User: How does a nanobody grip a site where exposed aromatic rings lie among charged side chains? The target is a nucleotide-diphospho-sugar transferase domain-containing protein from Hypocreomycetidae.

Target: MIHGYDYRLVRAPNYNDRHGTWVKVPMIKEALKSHDVVVFLDADAEFVHPHLPLEWLMSFWNITPRTLVAMAEDPDESYNKDDKGRLLWNTGFIIAQQSNRTQEMFDAWENCPTGDRYPGCDRWLKEWAHEQAAFGYHLRYDYNGPEELRTIPCDQGNGAPYIGNNKCRGVFVRHHWWEKDRTIRSLYDSILNLFVRRLYGQFHGEKSRYFLDASKYQYPIHDLVV

Starting nanobody: QVQLVESGGGLVQAGDSLRLSCAASGRPFDDSLMGWFRQALGKEREFVAVIMYYGGRTYYTDSVKGRFTISRDNAKNTVYLQMNSLKPEDTAVYYCARTDLVPHGMPGHPGLMDYWGQGTQVTVSS

Reply: It has to cover the rings while leaving buried polar groups with partners. All structures and outcomes here are computed, with no experimental test. Numbering runs sequentially along each chain, without an antibody scheme. Each mutant is compared with the parent, the best design so far.

User: In the binder's CDR2, R57 forms a salt bridge with target E127, hydrogen-bonds to W128's backbone and lies against that residue, near positive R123. What does R57→E do?

Reply: It is predicted to impair binding severely. No reliable pose emerges, but reversing the charge probably turns attraction to E127 into repulsion.

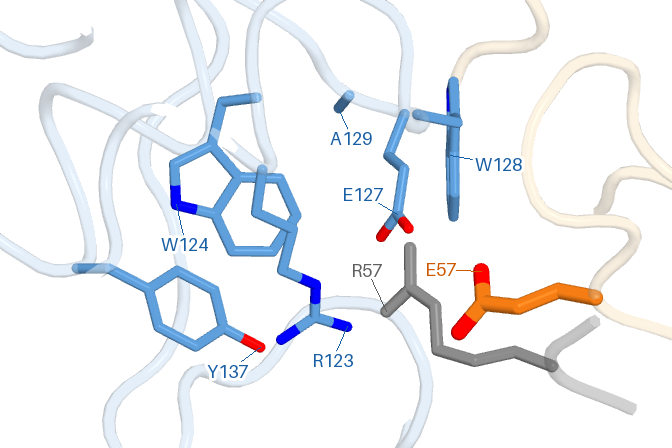
R57→E near target R123, E127 and W128, with the old side chain gray, the new one orange and target residues blue. Only one of the repeated predictions is pictured each time, with dashes for its possible hydrogen bonds; the text goes by what most predictions agree on, which may be fewer bonds.

User: What about G105→V, H109→D and D114→W in CDR3? G105's backbone bonds to target N80, H109 rests on target W178, and D114 has no steady partner.

Reply: This mutant scores far below the parent. Without a dependable pose, blame cannot be assigned, though branched valine may fit poorly in glycine's place.

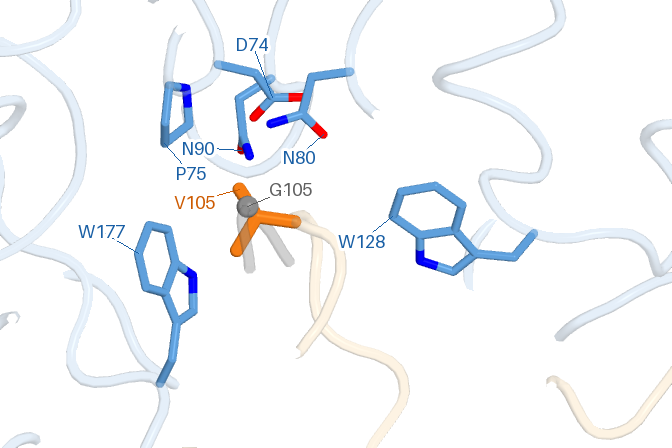
G105→V near target N80, N90 and W177.

User: And G105→E with D114→Y, replacing the same N80-bonded glycine and unpaired aspartate?

Reply: The pair is predicted to be very harmful, and its placement is uncertain. Glutamate may be crowded or repelled by nearby target D74, but the tyrosine could also contribute.

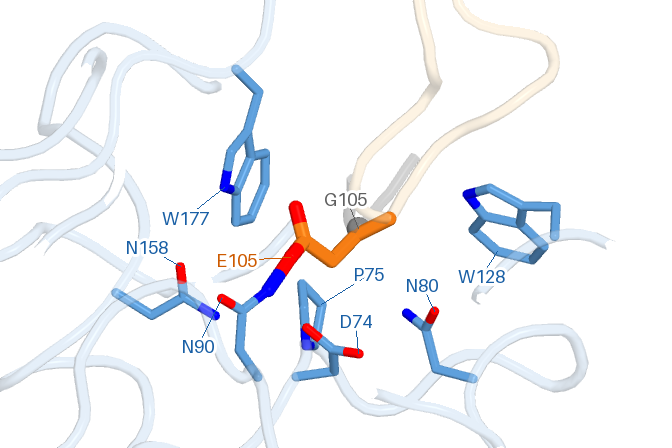
G105→E near target D74, N80 and W177.

User: Binder Y59 in CDR2 touches target Y79, while P107 in CDR3 touches Y79 and W128. How do Y59→F and P107→A fare?

Reply: They are predicted to improve binding greatly, making this the parent. Both retain their partners, but the pose shifts. Binder R57 reaches target W124, and binder V102 meets W128 and bonds to it through the backbone, while binder Y53 leaves W128 and H130. Removing proline's ring may let the loop resettle, although the mutations are not separated.

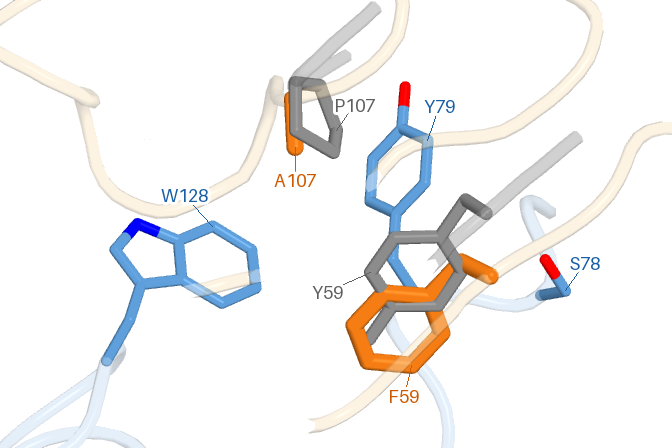
P107→A and Y59→F beside target S78, Y79 and W128.

User: Binder P103 makes a backbone hydrogen bond to target W128 and leans on W177; binder H109 touches W178. What comes of P103→S with H109→P?

Reply: Predicted binding falls sharply, with no trustworthy pose. Removing one proline and adding another could distort CDR3.

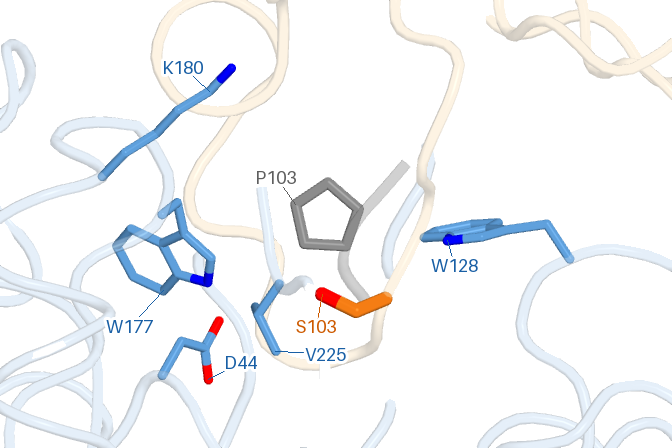
P103→S near target W128 and W177.

User: Binder M52 in CDR2 lies against target W128. What about M52→F?

Reply: That mutation is predicted to be helpful and is carried forward. F52 stays on W128, which binder H104 now touches too. A rigid aromatic ring probably complements tryptophan better than flexible methionine does.

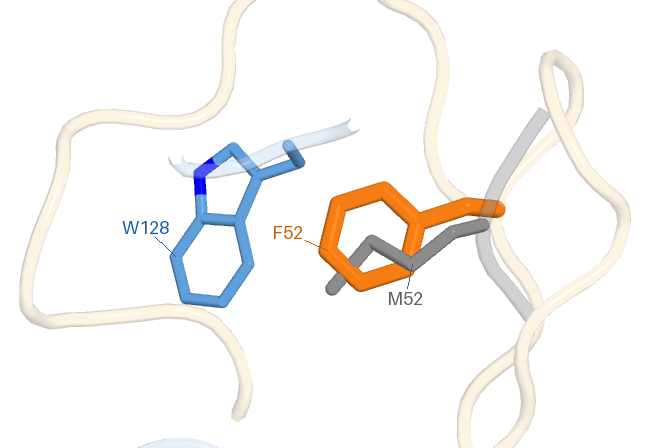
M52→F beside target W128.

User: Next come F29→S, G108→A and G111→Q. F29 in CDR1 has no lasting target contact; in CDR3, G108's backbone bonds to target Y79 and G111 grazes W178.

Reply: The mutant scores above the parent and replaces it. A108 nestles against Y79, Q111 touches and hydrogen-bonds to W178, and S29 remains unengaged. Binder D114 gains a salt bridge to target K180, while binder H109 loses a bond to target I163's backbone. Better coverage of the rings may explain the gain, but no mutation earns individual credit.

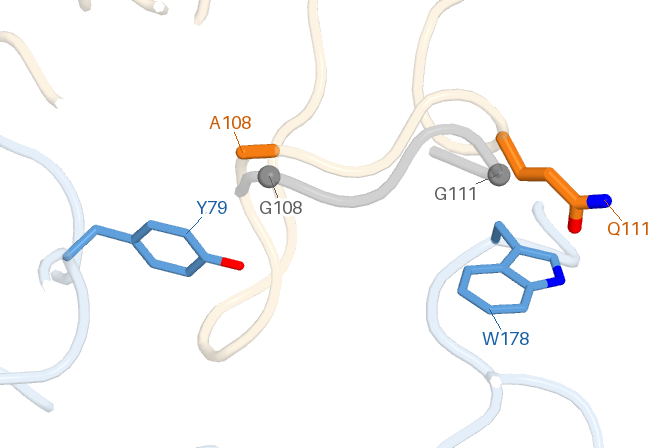
G108→A and G111→Q beside target Y79 and W178.

User: With binder F52 on target W128 and binder A108 on Y79, what do F52→Y and A108→R do?

Reply: They are predicted to impair binding strongly. Both old contacts persist and R108 adds a salt bridge to target E77, while the D114–K180 bridge disappears. The contacts do not readily explain so large a drop; burying a hydroxyl or accommodating arginine might be costly.

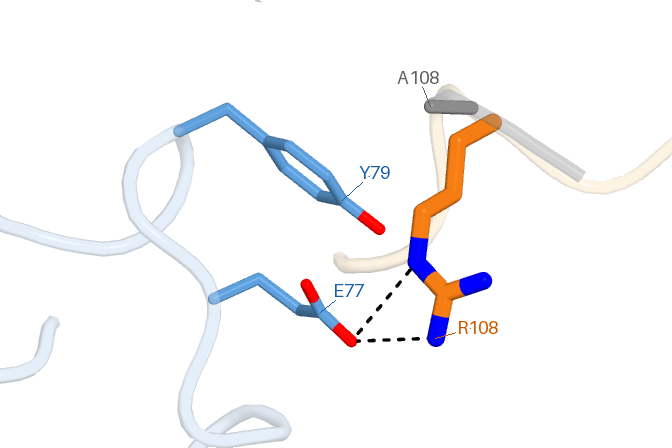
A108→R beside target E77 and Y79.

User: How about D31→N with F59→Y? Binder D31 in CDR1 skims target H19 and H130, and F59 touches S78 and Y79.

Reply: The pair is predicted to be harmless, without a gain, so the parent stays. Both keep their contacts, though the D114–K180 bridge is lost. Position 59 seems to accept either ring, hinting that P107→A mattered more in the earlier pair.

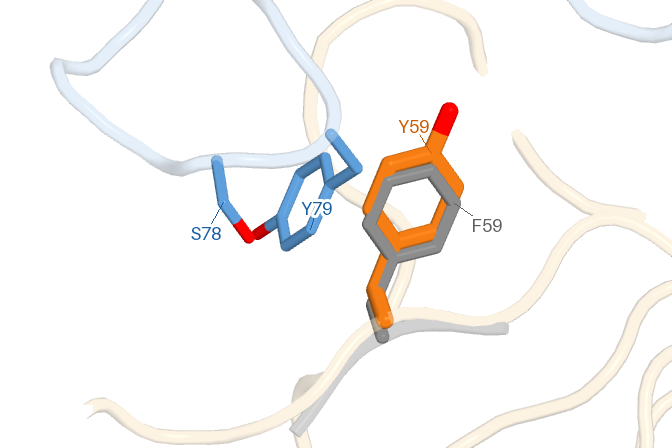
F59→Y beside target S78 and Y79.

User: What if that lightly touching D31 changes instead through D31→Y, alongside D114→W, which replaces target K180's salt-bridge partner?

Reply: The mutant scores level with the parent and is not kept. Y31 contacts target H19, K126 and H130 and bonds to H19's backbone; W114 finds no steady partner. Gains and losses may cancel, or both positions may matter little.

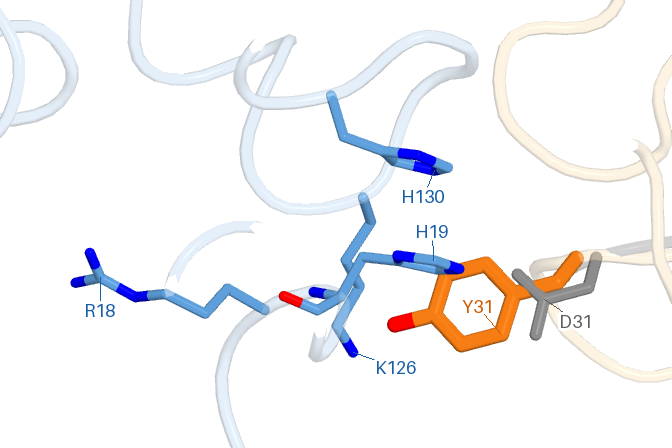
D31→Y near target H19, K126 and H130.

User: Consider R57→L, V102→F and H104→S. Binder R57 holds target W124, E127 and W128, and V102 holds W128. Binder H104 sits among target T21, W128, A129, H130 and Q132, hydrogen-bonding to A129 and H130 and, through its backbone, to N90 and W177.

Reply: This combination scores far below the parent and has no convincing pose. Leucine cannot form arginine's salt bridge, serine fills less space than histidine, and phenylalanine may crowd W128. Any of these could be responsible.

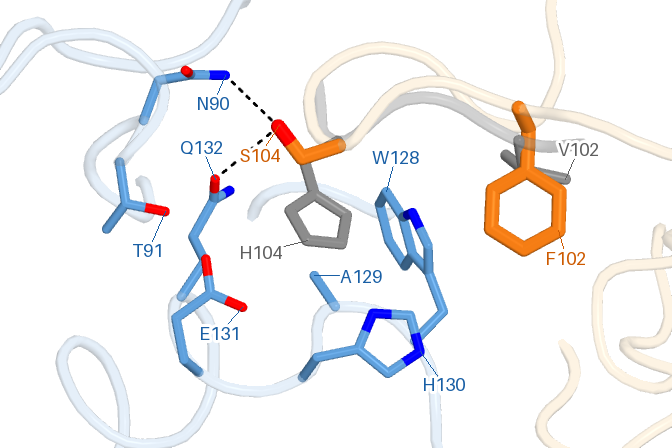
H104→S and V102→F near target W128, A129, H130 and Q132.

User: Binder G55 in CDR2 just brushes target E127, and P103 engages W128 and W177. What about G55→Y with P103→A?

Reply: These are predicted to be harmful. Y55 takes over binder Y54's contacts with target K126 and E127. A103 still touches W177, but both it and V102 lose their backbone bonds to W128. New contacts with target P75, S78 and Y79 apparently fail to compensate. Proline may hold the loop in shape, though it is never changed alone.

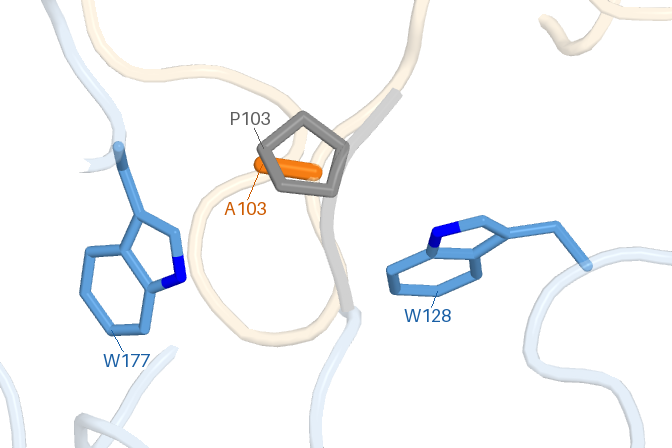
P103→A beside target W128 and W177.

User: Binder Y54 in CDR2 rests on target K126 and E127. Does Y54→R change anything?

Reply: Predicted binding is essentially unchanged, and the parent stands. R54 touches the same residues, so any attraction to E127 may be offset by the like charge of K126.

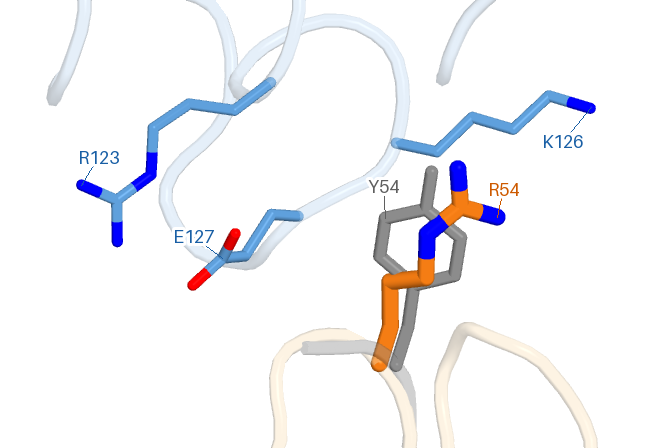
Y54→R near target R123, K126 and E127.

User: And G105→Y, at the binder glycine whose backbone bonds to target N80?

Reply: It is predicted to impair binding substantially. Y105 keeps that bond and touches target P75 and W177. However, neighbouring H104 loses its W128 contact and bonds to N90 and A129, gaining a bond to Q132. Added bulk probably displaces the loop, consistent with the valine and glutamate mutants.

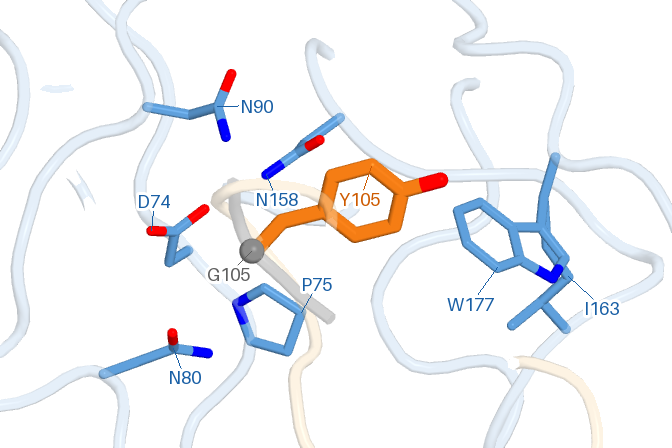
G105→Y near target P75, N80 and W177.

User: Which design comes out best, and what does this target want?

Reply: The best carries F29→S, M52→F, Y59→F, P107→A, G108→A and G111→Q, and scores far above the start.

Final nanobody: QVQLVESGGGLVQAGDSLRLSCAASGRPSDDSLMGWFRQALGKEREFVAVIFYYGGRTFYTDSVKGRFTISRDNAKNTVYLQMNSLKPEDTAVYYCARTDLVPHGMAAHPQLMDYWGQGTQVTVSS

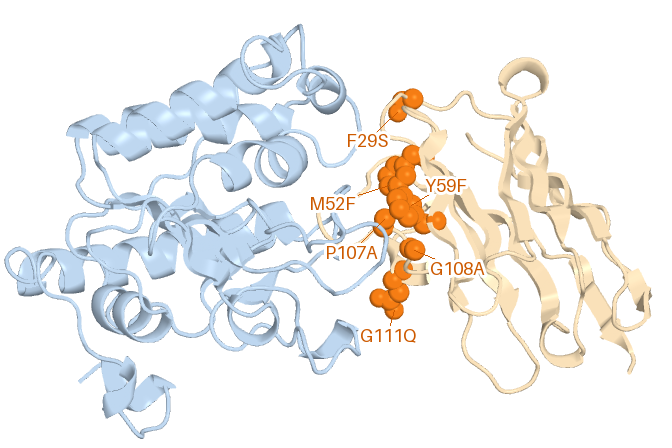
The final complex, with target pale blue, binder pale orange and side chains that differ from the start as orange spheres.

The predictions favor surrounding target W128 with binder F52, V102, P103 and H104, and pairing arginine at 57 with target E127. They favor glycine at 105 and, as parts of combined changes, alanines at 107 and 108 against target Y79 and glutamine at 111 against W178. Binder position 59 accepts phenylalanine or tyrosine, while 31, 54 and 114 appear tolerant. Avoid negative charge at 57 and bulk at 105, and be wary of replacing P103 or H104, or of combining Y52 with R108. Extra contacts seem to count for little when they disturb the way CDR3 sits against W128.